Researcher: The target is a response regulatory domain-containing protein from a Planctomycetota bacterium: MKILIIDDDEELIDVLEDLLKTDHEVTCFNDPLKAWEHYQENQDFNVVITDFMMPKLRGDALIAKIFELTPNQSFIVISGFFTKQFTDILKISNAYIQMIKKPLDLFELEKALDSISKIR

The starting minibinder is: MSDEELIEIIVRLAREFIRNSRGNRSNLIPLYKELRKYIDKIPDEELRKKVKRYVVAIIKKLFRLMRKQ

Predicted starting complex, target first:
């Protein structure tokens, strides 16, 4: 799969890239504004993996921007907590959104990726 | 610290994790994150890349074994 990963934790991004790139095409950003700039130029991703709480642009705001451009984009959202605003986005969207609680577990991540690969 | 000493530490950490993970806890992300600290200290770029590929292959093999499907 083609995977876009956005998380301000640089060590986590490096680890995830190493572990996922053997089976997937992985693109990573630690700055959500730069990730949005990239997405405007290239929407060819099977899944966007994003942290919920990030400086400069929160993950829910990033998701909303991407949905305006690509209404059927699949997401995996990593969060320590969930807000009512995020829950409301899920109710409106036709996209498949998987949510993973921190701390991030590789088994939960791979399950979410498997679920998304079945959507097509 | 020499490249061989770093590799020995990496191997020992992986063996200790396997021995200790007989239980239920099997989050491989913290393990690889810890191993990455030692891999990144290898000064020879070609050896560092080779060791990283080998360690990633081991982590993926452990993941498959622990998947239970």
């Amino acid at each position: 799969m083609k995977i876009l990963i956005i998380d301000d934790d640089e060590e986590l991004i490096d680890v995830l890239e190493d572990l996922l790139k053997t089976d997937h095409e992985v693109t990573c950003f630690n700055d959500p504004l730069k990730a949005w700039e990239h997405y405007q130029e290239n929407q060819d991703f099977n899944v966007v993996i994003t942290d919920f709480m990030m400086p400069k642009l929160r993950g829910d705001a990033l998701i909303a921007k991407i949905f305006e451009l690509t209404p059927n984009q699949s997401f995996i959202v990593i969060s320590g907590f969930f807000t009512k605003q995020f829950t409301d986005i899920l109710k409106i969207s036709n996209a498949y959104i998987q949510m993973i609680k921190k701390p991030l577990d590789l088994f939960e991540l791979e399950k979410a990726l498997d679920s998304i690969s079945k959507i097509r | 610290m020499s490249d061989e000493e770093l590799i020995e530490i990496i191997v020992r950490l992986a063996r200790e994790f396997i021995r200790n993970s007989r239980g239920n806890r099997s989050n491989l992300i913290p393990l690889y994150k810890e191993l990455r600290k030692y891999i990144d200290k290898i000064p020879d770029e070609e050896l560092r890349k080779k060791v990283k590929r080998y360690v990633v292959a081991i982590i993926k093999k452990l993941f498959r074994l622990m998947r239970k499907q």

Modeller: All structures and binding effects here are predictions, so experiments might show something different.

Researcher: The first trial makes I29M and R67V. Binder Ile29 rests against target Leu104, Asp105 and Leu106, while binder Arg67 touches target Phe107 and forms a salt bridge with Asp114. Are the substitutions tolerated without loss of affinity?

Modeller: No, predicted affinity is lost, so the starting design remains the current lead. Met29 reaches target Val15 and Leu16 but leaves Asp105. Val67 keeps Phe107 but cannot pair with Asp114. That loss may outweigh new contacts elsewhere, though either substitution could be responsible.

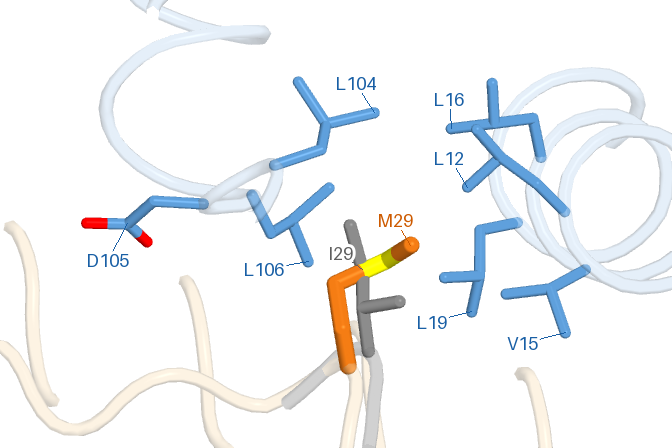
I29M beside target Val15, Leu16, Leu104 and Leu106, with the old side chain gray, the new one orange and target residues blue. Only one of the repeated predictions is pictured each time, with dashes for its possible hydrogen bonds; some don't hold up in repeat predictions, and the text doesn't count them.

Researcher: Binder Lys33 touches target Val15 and pairs with Glu11, and binder Met66 lies against target Phe107. What do K33E and M66F do to affinity?

Modeller: Predicted affinity decreases sharply, and no reliable bound arrangement emerges. Glutamate may repel target Glu11, and a rigid ring may fit poorly where flexible methionine sits.

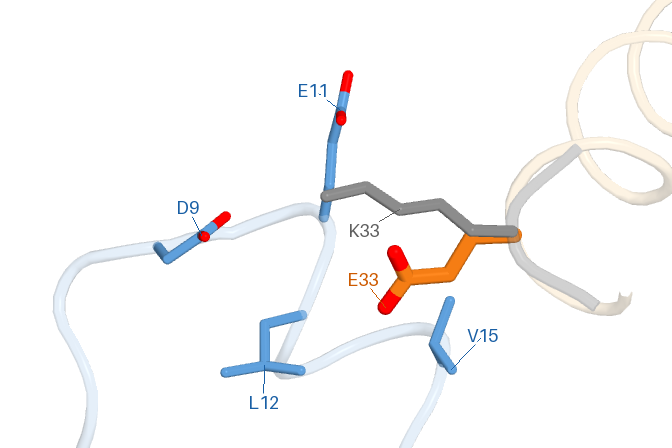
K33E, overlaid on the earlier pose, near target Asp9, Glu11 and Val15.

Researcher: Next come I29L, K33W, V56R and K60A. Binder Ile29 meets target Leu104 through Leu106, and binder Lys33 meets target Glu11 and Val15. Binder Val56 grazes target Asp18 and Thr22, while binder Lys60 bonds to target Thr22, Asp23 and the Leu19 backbone. Does this weaken binding?

Modeller: Yes, greatly, in the prediction. The binder's placement is uncertain, so crowding by larger side chains and loss of lysine's polar bonds are only possible explanations.

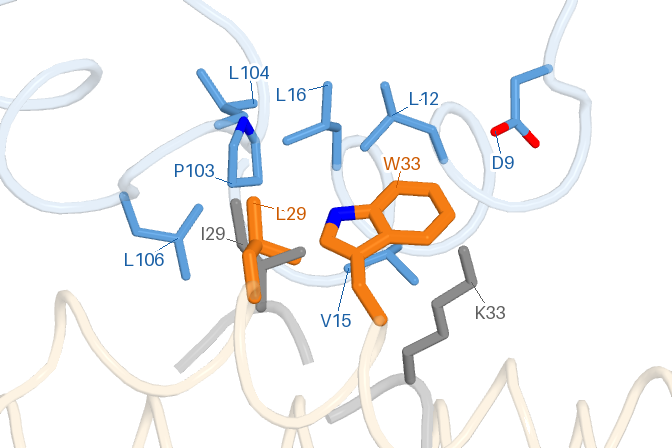
I29L and K33W near target Leu12, Val15, Leu104 and Leu106.

Researcher: I29K changes the binder's contact with target Leu104 through Leu106, and K52M replaces a lysine paired with target Asp18. Gain, loss, or wash?

Modeller: A large predicted loss, without a dependable complex. Plausibly it is costly to put charge into a greasy patch while removing charge opposite an acid.

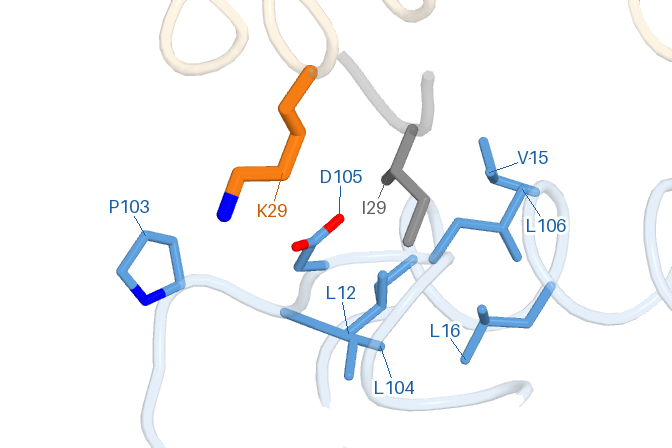
I29K, overlaid on the earlier pose, near target Val15, Leu104 and Leu106.

Researcher: Binder Lys41 has no lasting target contact, whereas binder Lys52 has that salt bridge to Asp18. Is it true that K41R with K52Q leaves binding unaffected?

Modeller: No, binding is expected to drop. Arg41 still makes no steady contact, and Gln52 offers target Asp18 a hydrogen bond in place of the salt bridge. The missing charge is the likelier cause.

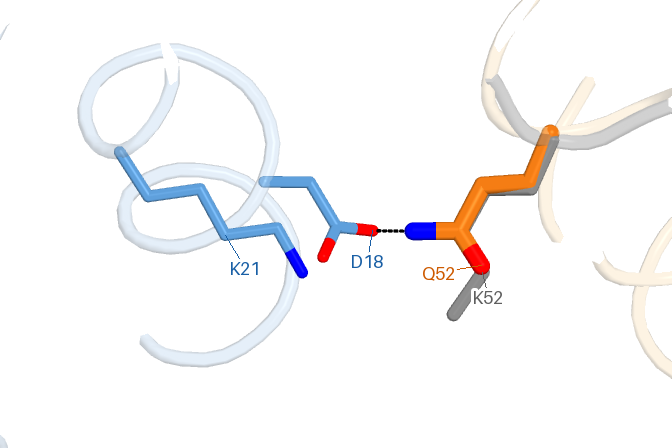
K52Q beside target Asp18 and Lys21.

Researcher: I29T and M66F alter the binder residues resting on target Leu104 through Leu106 and on Phe107, respectively. Are they tolerated?

Modeller: No, much of the predicted affinity is lost, and the binding position is unclear. Smaller, polar threonine may cover the target leucines poorly. However, M66F now appears in two heavy losses and could contribute too.

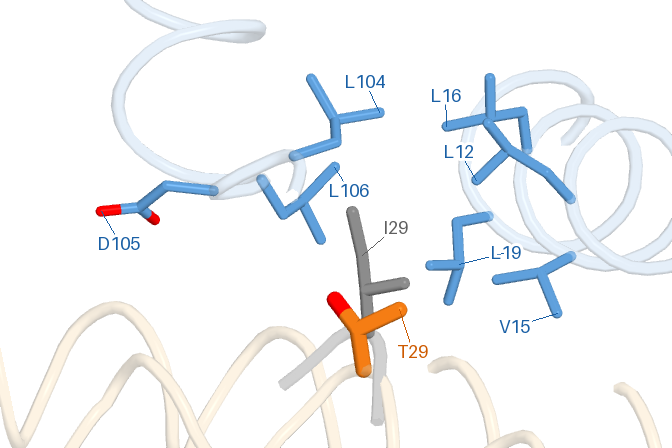
I29T among target Val15, Leu16, Leu104 and Leu106.

Researcher: Binder Tyr32 lies across target Val15, Asp18 and Leu19, hydrogen bonding to Asp18. Binder Phe63 contacts target Leu106, Phe107 and Glu110. Do Y32E and F63Y weaken binding?

Modeller: Yes, modelled binding is far weaker, with no trustworthy structure. Tyrosine can both cover nonpolar surface and donate a hydrogen bond to Asp18, whereas glutamate probably repels that acid. The added hydroxyl at binder position 63 cannot be judged separately.

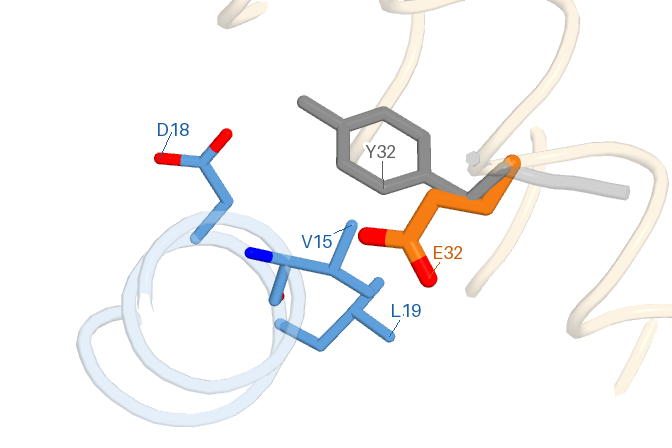
Y32E, overlaid on the earlier pose, facing target Val15, Asp18 and Leu19.

Researcher: Binder Ser26 skims target Phe107, and binder Lys60 bonds to target Leu19, Thr22 and Asp23. A quick check on S26M with K60L: gain, loss, or wash?

Modeller: A predicted wash, so neither is kept. Met26 finds no steady partner, Leu60 leans on target Thr22, and binder Lys52 loses its salt bridge. Binder Arg64 takes over pairing with target Asp23, which may compensate.

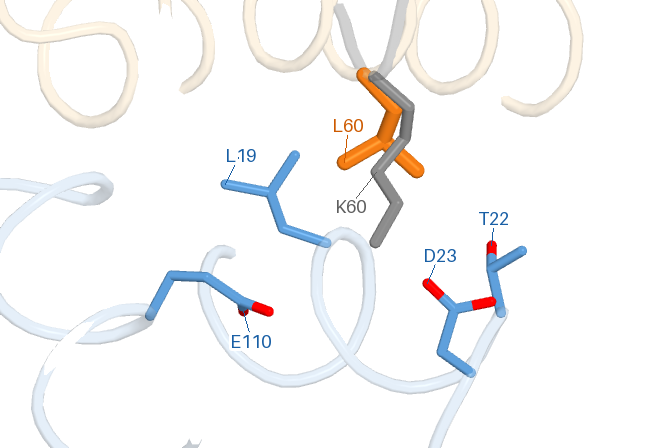
K60L near target Leu19, Thr22, Asp23 and Glu110.

Researcher: S26E replaces the same serine near target Phe107, and K33R replaces the lysine on target Glu11 and Val15. Would binding be unaffected?

Modeller: Yes, essentially unaffected in the prediction, and the current lead stands. Glu26 only brushes the target. Arg33 keeps Val15 and pairs with target Asp9 and Glu11. Binder Arg36 gains a bridge to target Asp14, but binder Lys52 loses its own, so the changes may cancel.

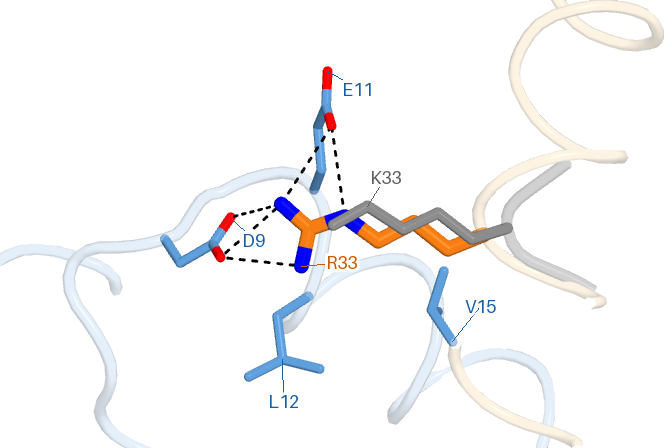
K33R beside target Asp9, Glu11 and Val15.

Researcher: Binder Asn27, in a loop, hydrogen bonds to the target's Leu104 backbone and touches Asp105. Binder Ile59 sits against target Leu19. Is it true that N27L with I59A makes no difference?

Modeller: No, computed binding drops steeply, leaving no well-defined complex. Leucine's side chain cannot hydrogen bond and alanine covers less of Leu19, and either could matter.

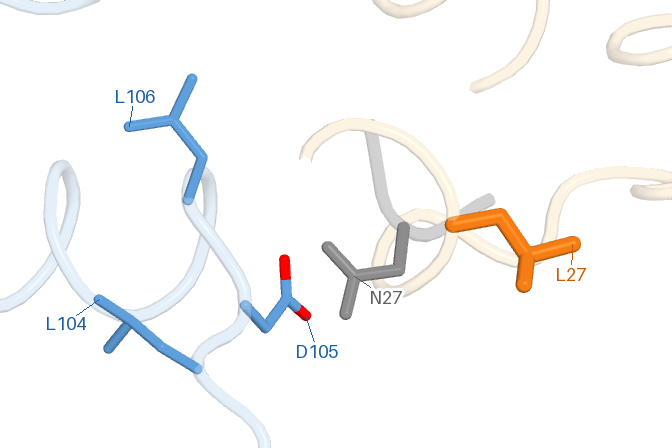
N27L beside target Leu104, Asp105 and Leu106.

Researcher: Binder Leu28 and Ile29 both touch target Leu106, with Ile29 also on target Leu104 and Asp105. Are L28P and I29E tolerated?

Modeller: No, predicted affinity falls heavily, and the binder has no reliable placement. Proline may distort the binder's second helix, while glutamate brings charge beside the target's leucines and Asp105.

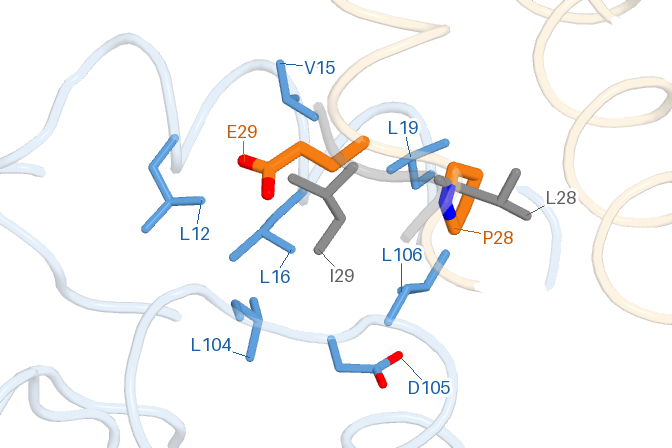
I29E and L28P near target Val15, Leu104, Asp105 and Leu106.

Researcher: Binder Arg36 pairs with target Asp18, binder Lys37 and Lys61 lack steady contacts, and binder Phe63 meets target Leu106, Phe107 and Glu110. Evaluate R36K, K37R, K61E and F63L together.

Modeller: Predicted affinity increases, and this becomes the current lead. Lys36 keeps the Asp18 bridge and touches target Asp14. Arg37 takes over the bridge to target Glu11 from binder Lys33. Leu63 retains phenylalanine's partners, Glu61 stays unengaged, and binder Lys60 gains a bridge to target Glu110. Better pairing with the acidic surface may explain the gain, but no single substitution can be credited.

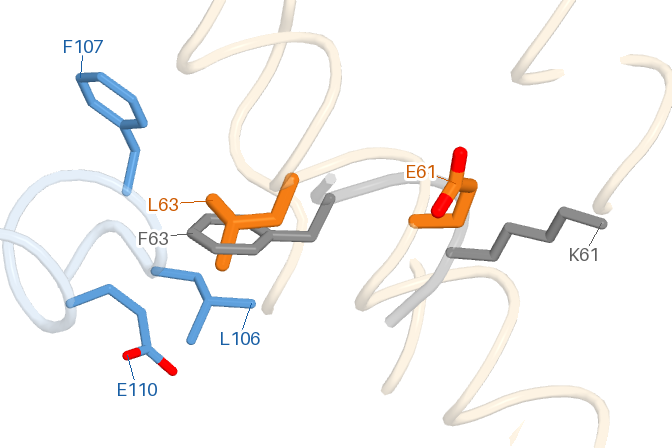
F63L and K61E with target Leu106, Phe107 and Glu110.

Researcher: Now take Y32R, K36H, K52N and R67W. Binder Tyr32, Lys36 and Lys52 converge around target Asp18, while binder Arg67 meets target Phe107 and Asp114. Does this weaken binding?

Modeller: Yes, predicted binding is much weaker than the current lead's, with no convincing arrangement. Disrupting the group around Asp18, including tyrosine's cover of target Val15 and Leu19, is a likely reason.

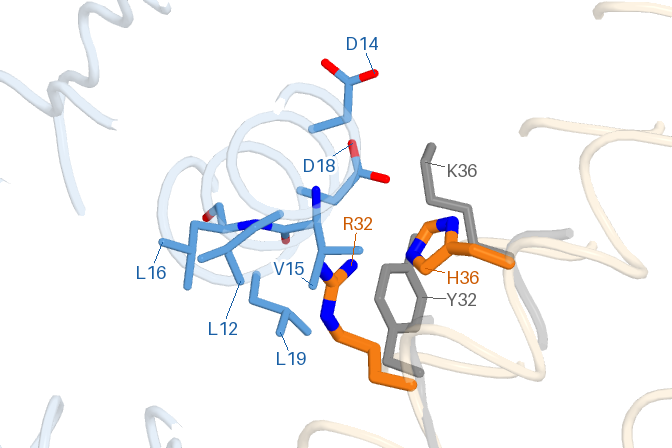
Y32R and K36H, overlaid on the earlier pose, near target Asp14, Val15, Asp18 and Leu19.

Researcher: K52R replaces the lysine paired with target Asp18, and R67W again replaces the arginine on target Phe107 and Asp114. Gain, loss, or wash?

Modeller: A predicted gain, and both join the current lead. Arg52 preserves the Asp18 bridge. Trp67 gives up a salt bridge but spreads over target Phe107, Glu110, Lys111 and Asp114. Its broad ring may suit this helix face, which suggests that the previous trial's loss comes from the other substitutions.

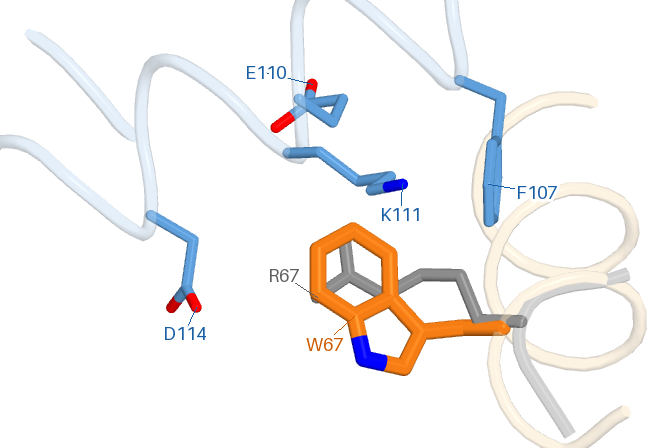
R67W beside target Phe107, Glu110, Lys111 and Asp114.

Researcher: Binder Asn27 now bonds to the backbone of target Leu104 and Leu106 and touches Asp105, while Trp67 covers that helix face. Would N27Y with W67F leave binding unaffected?

Modeller: No, modelled binding drops sharply. Tyr27 makes no lasting contact, Phe67 reaches only target Phe107 and Glu110, and binder Met66 loses Phe107. Both the altered loop and the smaller ring may contribute.

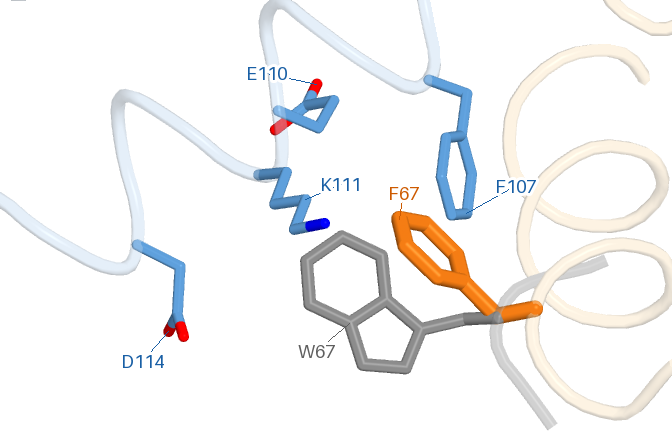
W67F with target Phe107, Glu110, Lys111 and Asp114.

Researcher: Consider N27R, Y32P, I59M and L63K. Binder Asn27 holds the target backbone at Leu104 and Leu106, binder Tyr32 and Ile59 share target Leu19, and binder Leu63 meets target Leu106, Phe107 and Glu110. Is the set tolerated?

Modeller: No, the predicted affinity loss is large, and the complex is unresolved. Proline probably disturbs the binder's second helix, and lysine puts charge against nonpolar surface, though the effects cannot be separated.

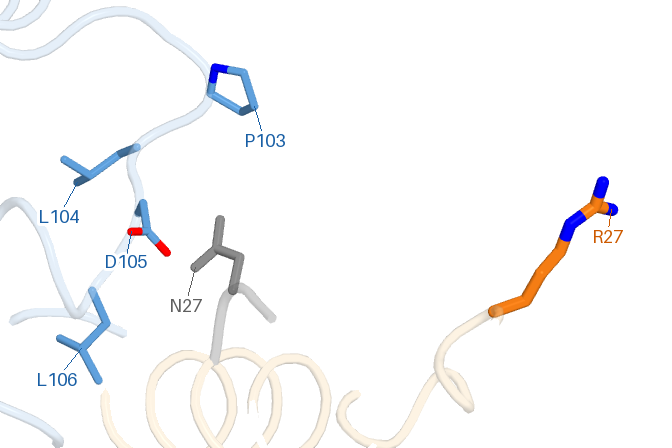
N27R, overlaid on the earlier pose, near target Leu104, Asp105 and Leu106.

Researcher: In the current lead, binder loop residue Arg25 pairs with target Asp105 and Glu108 and touches Phe107. Binder Lys33 rests on target Glu11 and Val15. How do R25Y and K33A affect affinity?

Modeller: Predicted affinity increases, and both are kept. Yet Tyr25 has no steady target contact, Ala33 only grazes Val15, and binder Asn27 loses its hold on the target. The contacts do not explain this gain.

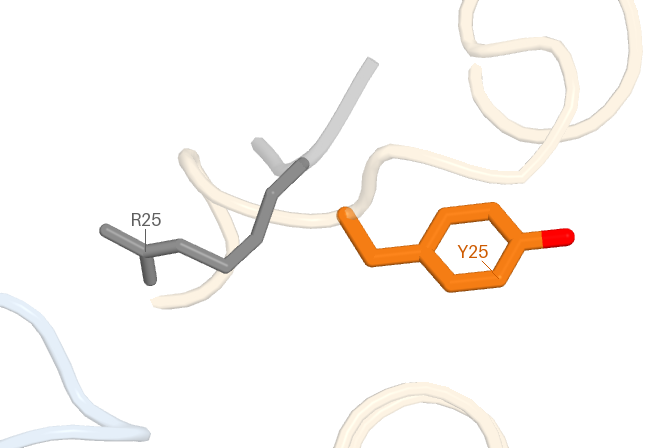
R25Y, with the old binder overlaid on the new pose and no target residue near enough to draw.

Researcher: Which design is best overall?

Modeller: That last one, carrying R25Y, K33A, R36K, K37R, K52R, K61E, F63L and R67W. It is predicted to bind far better than the start, with a confidently modelled interface: MSDEELIEIIVRLAREFIRNSRGNYSNLIPLYAELKRYIDKIPDEELRKKVRRYVVAIIKELLRLMWKQ

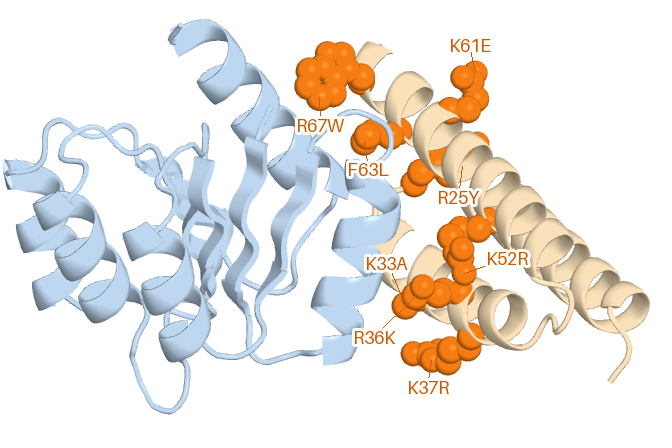
The whole final complex, with the target pale blue, the binder pale orange and side chains that differ from the start as orange spheres.

Researcher: What does this target want from a binder?

Modeller: The predictions favor a nonpolar center edged with positive charge. Binder Leu28 and Ile29 cover the patch around target Leu106, and binder Tyr32 and Ile59 cover target Leu19, with tyrosine also hydrogen bonding to target Asp18. Binder Leu63, Met66 and a broad Trp67 gather around target Phe107. At the edge, lysine or arginine suits binder positions 36 and 52 opposite target Asp18, and position 37 opposite target Glu11. Binder Lys60 pairs with target Asp23 but appears replaceable, and binder position 33 need not be charged.

They disfavor charged or polar residues at binder positions 29 and 63, replacing Tyr32, neutralizing position 52, acids facing target acids, and proline in the second helix. Replacing binder Asn27 also accompanies large predicted losses, although its contacts are absent from the final design. Every trial combines substitutions, so these preferences for individual positions remain inferences.